Redesigning a nanobody against a DUF371 protein

The target is a DUF371 domain-containing protein: MTLEEVVRAQGHENVSGEHASTLEVTSDDFLTPAGDCILAIEADRVPADFDEEFVKACQDANATITATIEADDQNVTVTGTGHPDLSFENDRSHVLRTSDYVDDRTVMVNADAAAGDVDRDLVDALADGSEATLTLSVEHSNE

The starting nanobody, numbered sequentially rather than by an antibody scheme: DVQLQASGGGSVQAGGSLRLSCVASQNISRFPLLGWYRQVPGSQRERVALIVLSIINYAGSVEGRFTISRDNAKNSIYLQMNNLKPEDSAVYYCRASSVKSYWGQGTQVTVSS

Predicted complex (target, then binder):
Amino acid sequence: MTLEEVVRAQGHENVSGEHASTLEVTSDDFLTPAGDCILAIEADRVPADFDEEFVKACQDANATITATIEADDQNVTVTGTGHPDLSFENDRSHVLRTSDYVDDRTVMVNADAAAGDVDRDLVDALADGSEATLTLSVEHSNE
Amino acid sequence: DVQLQASGGGSVQAGGSLRLSCVASQNISRFPLLGWYRQVPGSQRERVALIVLSIINYAGSVEGRFTISRDNAKNSIYLQMNNLKPEDSAVYYCRASSVKSYWGQGTQVTVSS
Repeated sequence: MTLEEVVRAQGHENVSGEHASTLEVTSDDFLTPAGDCILAIEADRVPADFDEEFVKACQDANATITATIEADDQNVTVTGTGHPDLSFENDRSHVLRTSDYVDDRTVMVNADAAAGDVDRDLVDALADGSEATLTLSVEHSNE
Repeated sequence: DVQLQASGGGSVQAGGSLRLSCVASQNISRFPLLGWYRQVPGSQRERVALIVLSIINYAGSVEGRFTISRDNAKNSIYLQMNNLKPEDSAVYYCRASSVKSYWGQGTQVTVSS
């Protein structure tokens, strides 16, 4: 069974997509050049808004979590895993991590890509201020 | 703790092949993520090929040339590298991760033009 949550957000002229280890979508209404992990701002939903069943499914190291970010005709899919310590209590940001580090913003660990790995066509669309959609999906491995 | 021992690096001419091996001290079937990364001095470590649960992903620069595989019976992860290019020269590191990440010590690959 696949469960999902959809977050709508916007790009910003300072989106650079250069961070080597993380990727972030935030509800903040600003982005400075220092925020090189942030691909979208003004997210309409945050981890604390997610449904209890979705959250519980993510709290498992054997769960597959997929993040799809779309803007214009461009998209990227980032795959990683859940983690028992994912809290989904943060009220500001969604962070994907290529490491196994967990804080209250973290919605995925062991990600196969960070902001710096995202296709430059998508980064350019986000830097033009395009509307963005983040879809997080979770399913448990059937083996 | 899990120990990972990487081997199989060496020097090869462009167009050649190498096979990297990584042997784990524990059963690798317990790790949702298995993979290979590489690092050139002065650069950050970059993803090369990953198995995340059953899904395999390659960096675009190696797709079609490199193949990651695993042998659970031997607690081993492999990277078959074909049609090597000078830009593939790096130290290659294996990784196994679940709630924690474990890294191999690295093996040097040098591709001469």

All structures and outcomes below are computed, with each design judged at its predicted interface, and none is measured.

The first mutant is P32T/R95K, with replacements in the nanobody's CDR1 and CDR3 loops. The starting design has no reliable placement on the target, so neither old residue has a known partner. The mutant ranks worse. It cannot be placed with confidence either, and the start remains the incumbent.

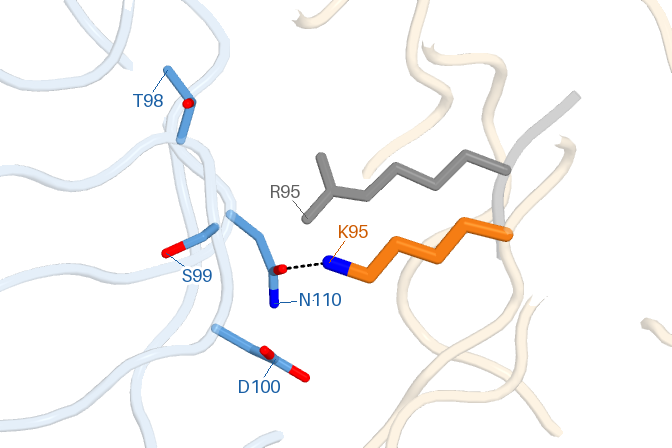
R95K near target T98, S99, D100 and N110, with the old side chain gray, the new one orange and target residues blue. Here and below, any dashes link polar atoms that lie close in one sampled model; the text goes by what most predictions agree on, which may be fewer bonds.

R95Y/S101H puts aromatic rings in place of an arginine and a serine in CDR3. It is a poorer predicted binder than the start. With its position still uncertain, no contact explains why.

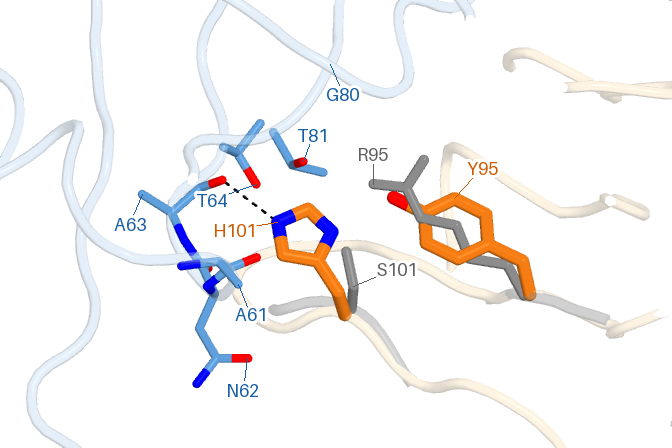
R95Y/S101H near target N62, T64 and T81, with the old binder overlaid on the new pose.

S98R/S101G exchanges two CDR3 serines, one for a long, positively charged side chain and one for none at all. The predicted effect is negative, and the binding mode stays unresolved.

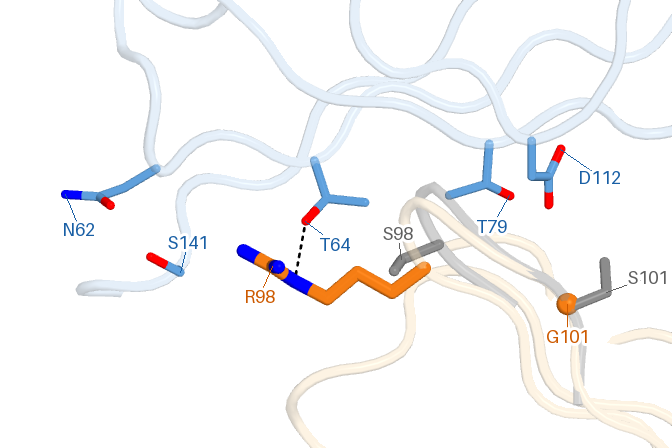
S98R/S101G near target N62, T64, T79 and D112, with the old binder overlaid.

L33F/S101T enlarges a CDR1 leucine and adds a methyl group to a CDR3 serine. The pair ranks worse, again without a dependable model of the complex.

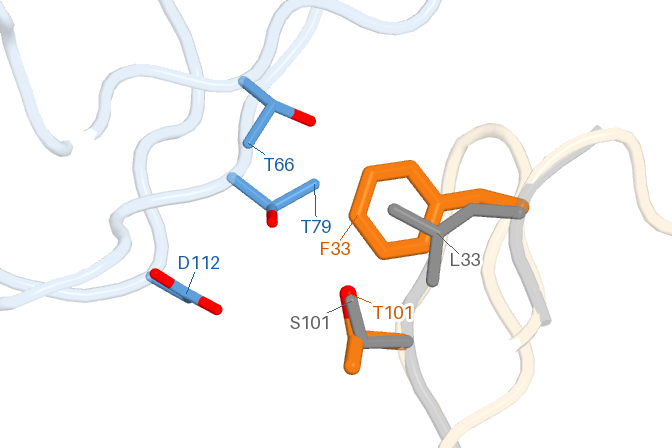
L33F/S101T near target T66, T79 and D112, with the old binder overlaid.

S98T keeps the serine's hydroxyl in CDR3 and adds a branch beside it. This is expected to reduce affinity, though the placement is too doubtful to suggest a cause.

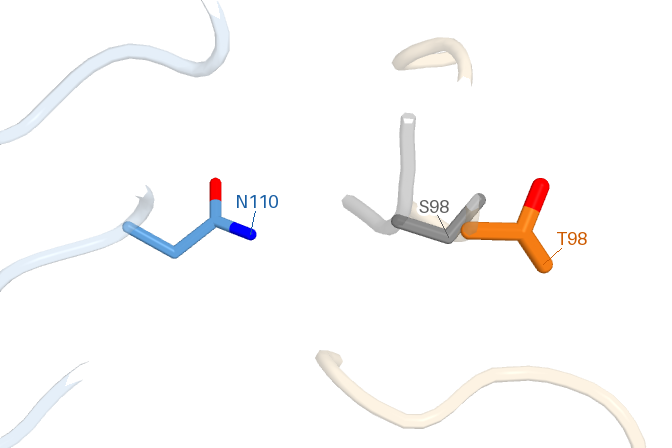
S98T beside target N110.

L33K trades the hydrophobic CDR1 leucine for a positive charge. It is predicted to be damaging, and the nanobody still has no clear site.

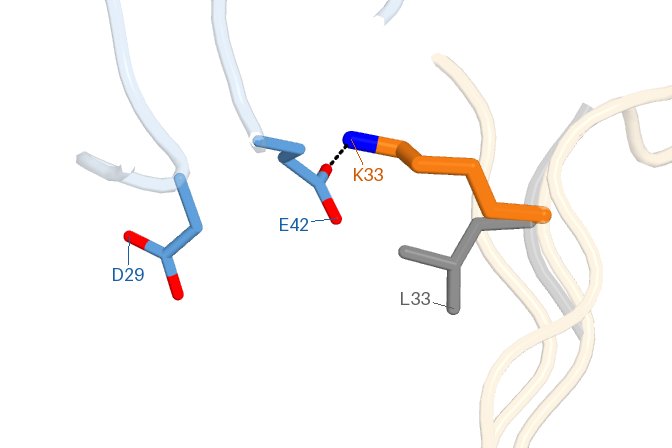
L33K near target D29 and E42, with the old binder overlaid.

L33P/I55V restricts the CDR1 backbone and shortens a CDR2 side chain. The result is a poorer predicted binder with no trustworthy contacts.

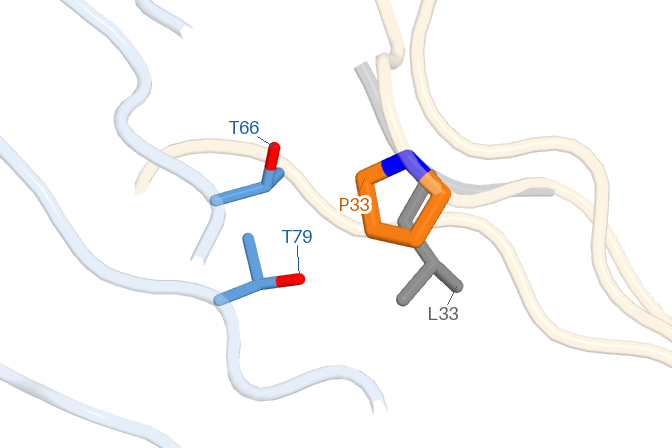
L33P/I55V near target T66 and T79, with the old binder overlaid.

R95K/S98T combines two conservative CDR3 replacements seen earlier. It ranks worse, and its orientation remains uncertain.

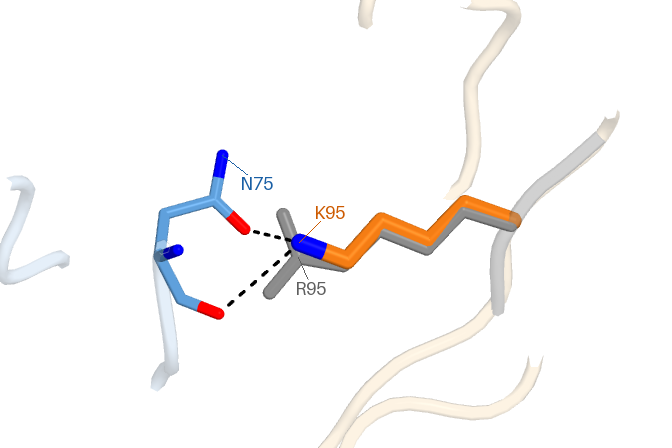
R95K near target N75, with the old binder overlaid.

S98D introduces a negative charge into CDR3. The predicted effect is negative, with no credible interface to interpret, so the start is still the incumbent.

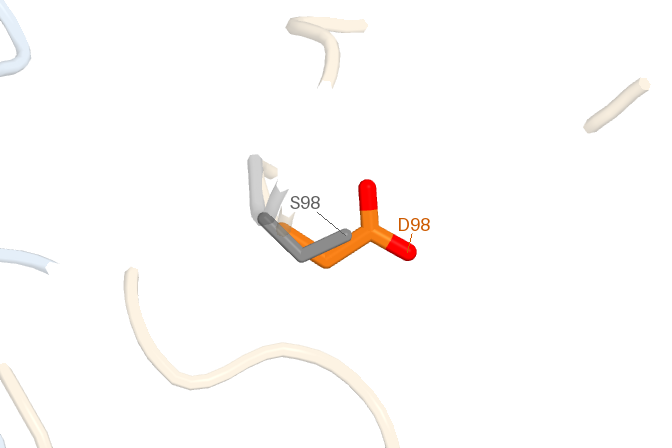
S98D with the old binder overlaid and no target residue close enough to draw.

N57R replaces a CDR2 asparagine, which has no established partner, with arginine. It is expected to enhance affinity and becomes the incumbent. The nanobody now takes up a well-defined position. Its R57 lies against target D112, forms a salt bridge with it and hydrogen-bonds to the backbone of target T77. Arginine has the reach, charge and hydrogen-bond donors to engage both, while asparagine is short and neutral, which probably explains the gain.

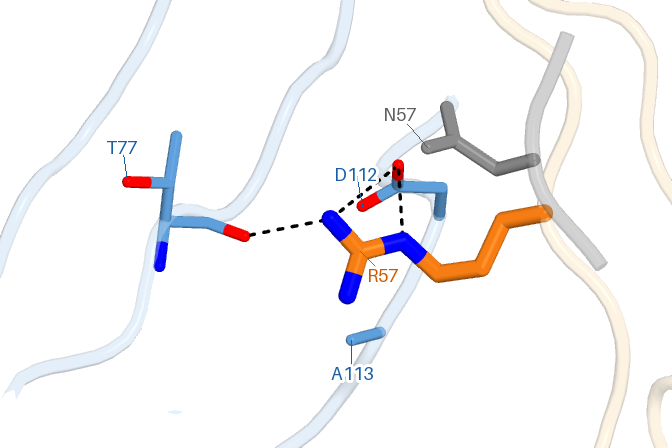
N57R with target T77, D112 and A113.

L33F/S98G changes two residues that meet target N110: the nanobody's L33 rests against it, and S98 hydrogen-bonds to it through the backbone. The mutant ranks better, and both replacements carry forward. F33 and G98 keep the same interactions, so the contacts do not explain the improvement. Glycine may let the loop bend more comfortably, but neither replacement is tested alone.

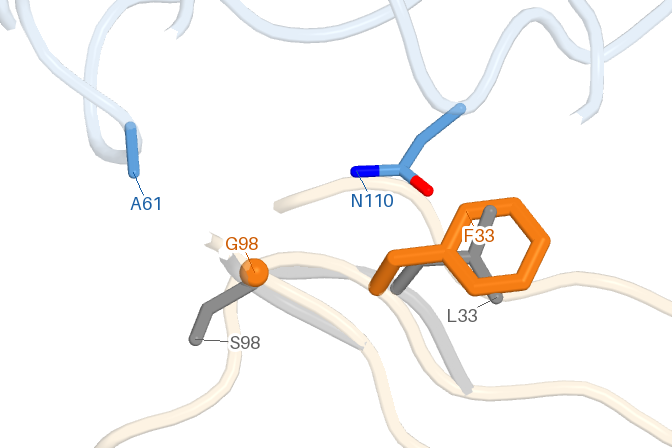
L33F/S98G with target A61 and N110.

R57N restores the original asparagine where the incumbent's arginine packs against target D112 and pairs with its charge. The mutant is a far poorer predicted binder. The defined pose disappears even though F33 and G98 remain. Since only one residue changes, this is direct support for R57 as an anchor of the modelled complex.

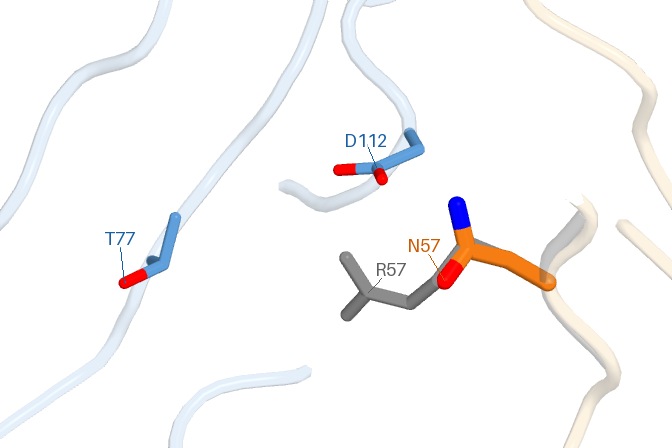
R57N with target T77 and D112, the mutant overlaid on the earlier pose.

R57N/S101P repeats that reversal and puts proline at the nanobody's S101, whose backbone hydrogen-bonds to target D100. It ranks far worse, and again cannot be placed reliably. Proline has no backbone NH to donate, but losing R57 is enough to produce such a result, so the proline's own effect is unknown.

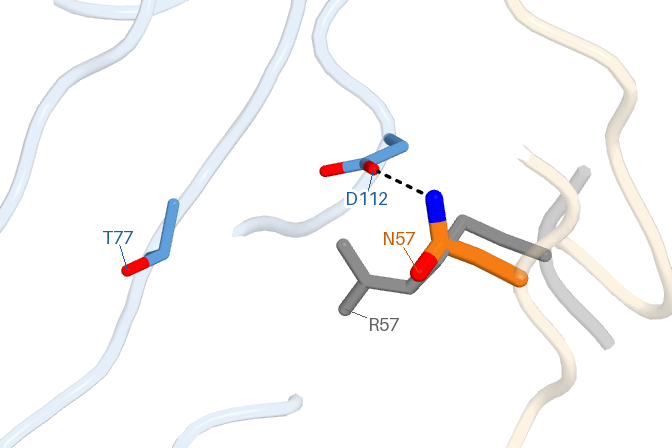
R57N with target T77 and D112.

F33L/I55N returns to leucine at the position against target N110 and replaces a CDR2 isoleucine that only grazes target T79. This is expected to enhance affinity greatly, and it becomes the incumbent. L33 still rests on N110, while N55 now sits against T79, and the nanobody's V52 gains contact with that threonine too. A polar amide may suit this polar patch better than isoleucine and let CDR2 settle closer. The two replacements share the credit, although phenylalanine at 33 is evidently dispensable.

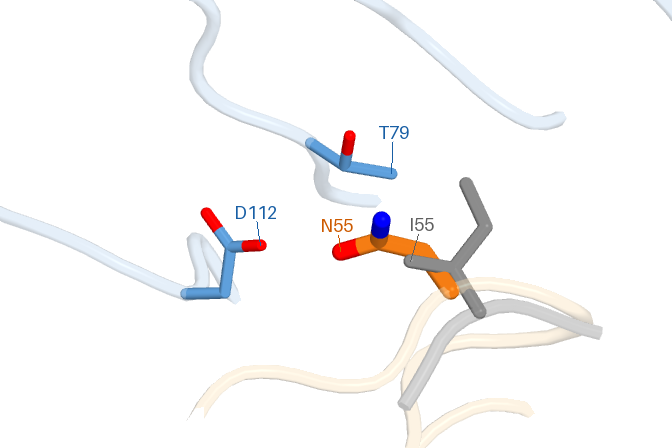
I55N with target T79 and D112.

P32D/L53P alters the nanobody's P32, which lies against target T81, and L53, which lies against target T64. The predicted effect is strongly negative. The model no longer settles on a binding mode. Aspartate brings a charge to a packing contact, and proline shortens the side chain and constrains CDR2, so either could be responsible.

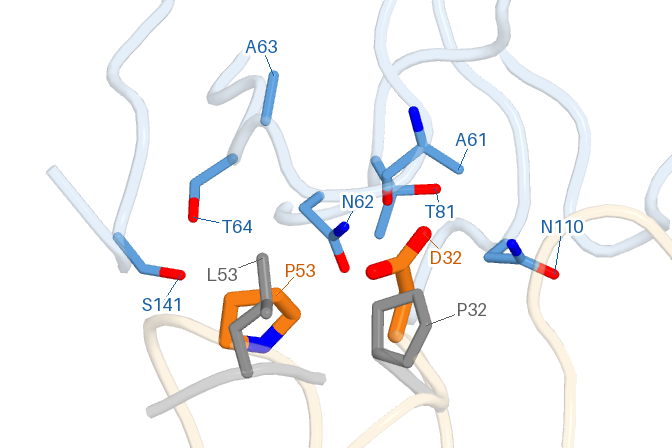
P32D/L53P near target N62, T64 and T81, the mutant overlaid on the earlier pose.

R57M/R95A removes two arginines. In the incumbent, R57 forms its salt bridge with target D112, hydrogen-bonds to the backbones of T77 and D112, and packs against D112 and A113. The nanobody's R95 hydrogen-bonds to target N110 and the backbone of target T98. The mutant ranks worse. It adopts a different pose, with M57 against target E4 and A95 lacking any consistent partner. Methionine offers length but no charge or donors, which fits the earlier dependence on R57, though the cost of losing R95 cannot be separated out.

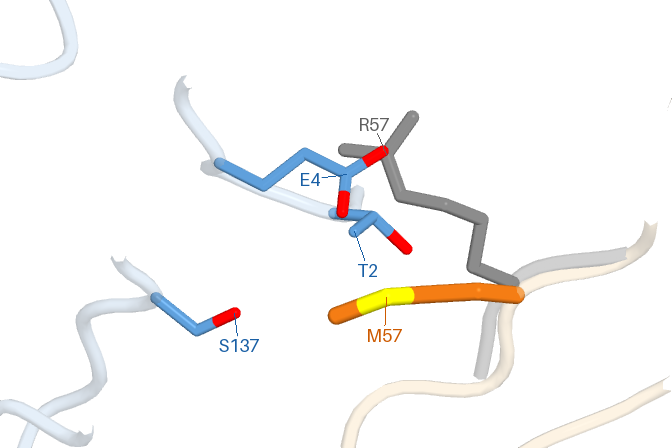
R57M near target T2, E4 and S137, with the old binder overlaid on the new pose.

V52T swaps a methyl for a hydroxyl on the CDR2 valine that covers target T79 and G80. It is predicted to be severely damaging. T52 makes no lasting contact, and its neighbours let go as well: L53 loses target T64, and N55 loses target T79. Threonine and valine have nearly the same shape, so polarity is the likely problem. A hydroxyl pressed against this strand would have to shed water, perhaps without finding a hydrogen bond in return.

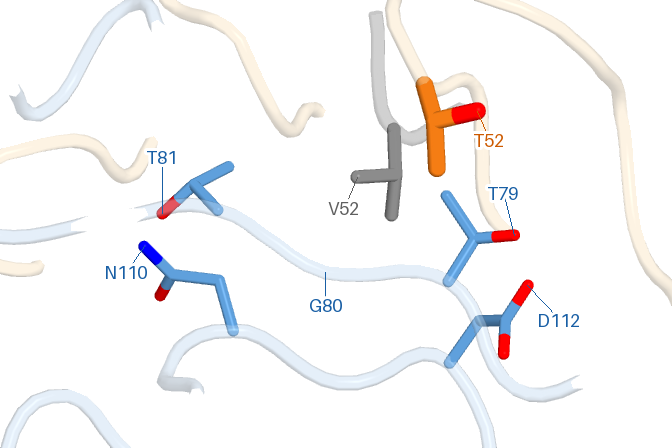
V52T with target T79, G80, T81, N110 and D112.

L53I moves the branch point of the CDR2 side chain that rests on target T64. The mutant is a better predicted binder and is kept. I53 holds on to T64 and also reaches target N62, suggesting that branching nearer the backbone fits this surface better while preserving its hydrophobic character.

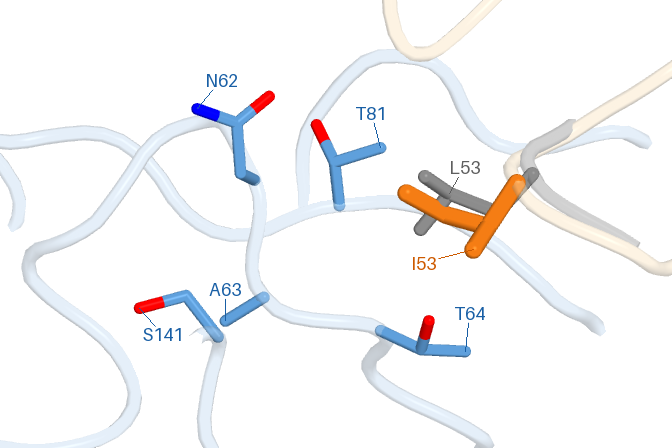
L53I with target N62, A63, T64, T81 and S141.

That mutant is the best design overall. It carries L53I/I55N/N57R/S98G, has a confidently predicted interface and ranks far better than the start.

Its sequence is: DVQLQASGGGSVQAGGSLRLSCVASQNISRFPLLGWYRQVPGSQRERVALIVISNIRYAGSVEGRFTISRDNAKNSIYLQMNNLKPEDSAVYYCRASGVKSYWGQGTQVTVSS

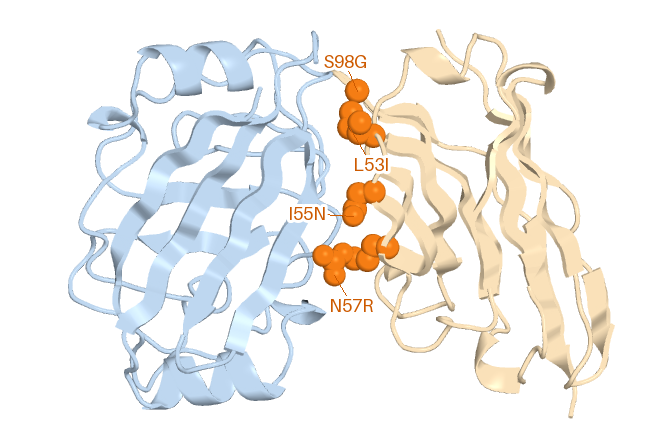
The final complex, with the target pale blue, the nanobody pale orange and side chains that differ from the start as orange spheres.

The predictions favor a binder that grips the target's T77 to T81 strand and nearby D112 with CDR2. The best-supported requirements are arginine at 57, for the charge of D112 and the backbone of T77, and nonpolar valine at 52, over T79 and G80. Isoleucine is preferred to leucine at 53, against target N62 and T64. Asparagine at 55 packs against T79 and, in the final model, hydrogen-bonds to D112, although its benefit is never isolated. The nanobody's L50 also packs against D112.

Other contacts look worth preserving, on less direct evidence. Target N110 receives packing from the nanobody's L33 and hydrogen bonds from R95, S97 and the backbone of G98. The nanobody's P32 covers target T81, V99 meets target H83 and P84, and the S101 backbone bonds to target D100. Framework R47 adds a salt bridge to target D117.

The predictions argue against a neutral asparagine at 57, a hydroxyl at 52, and the pairs P32D/L53P and R57M/R95A. The CDR1 and CDR3 replacements tried before R57 all lack a reliable pose and say little about this site. What the models favor here is a charged anchor with closely fitted nonpolar side chains nearby.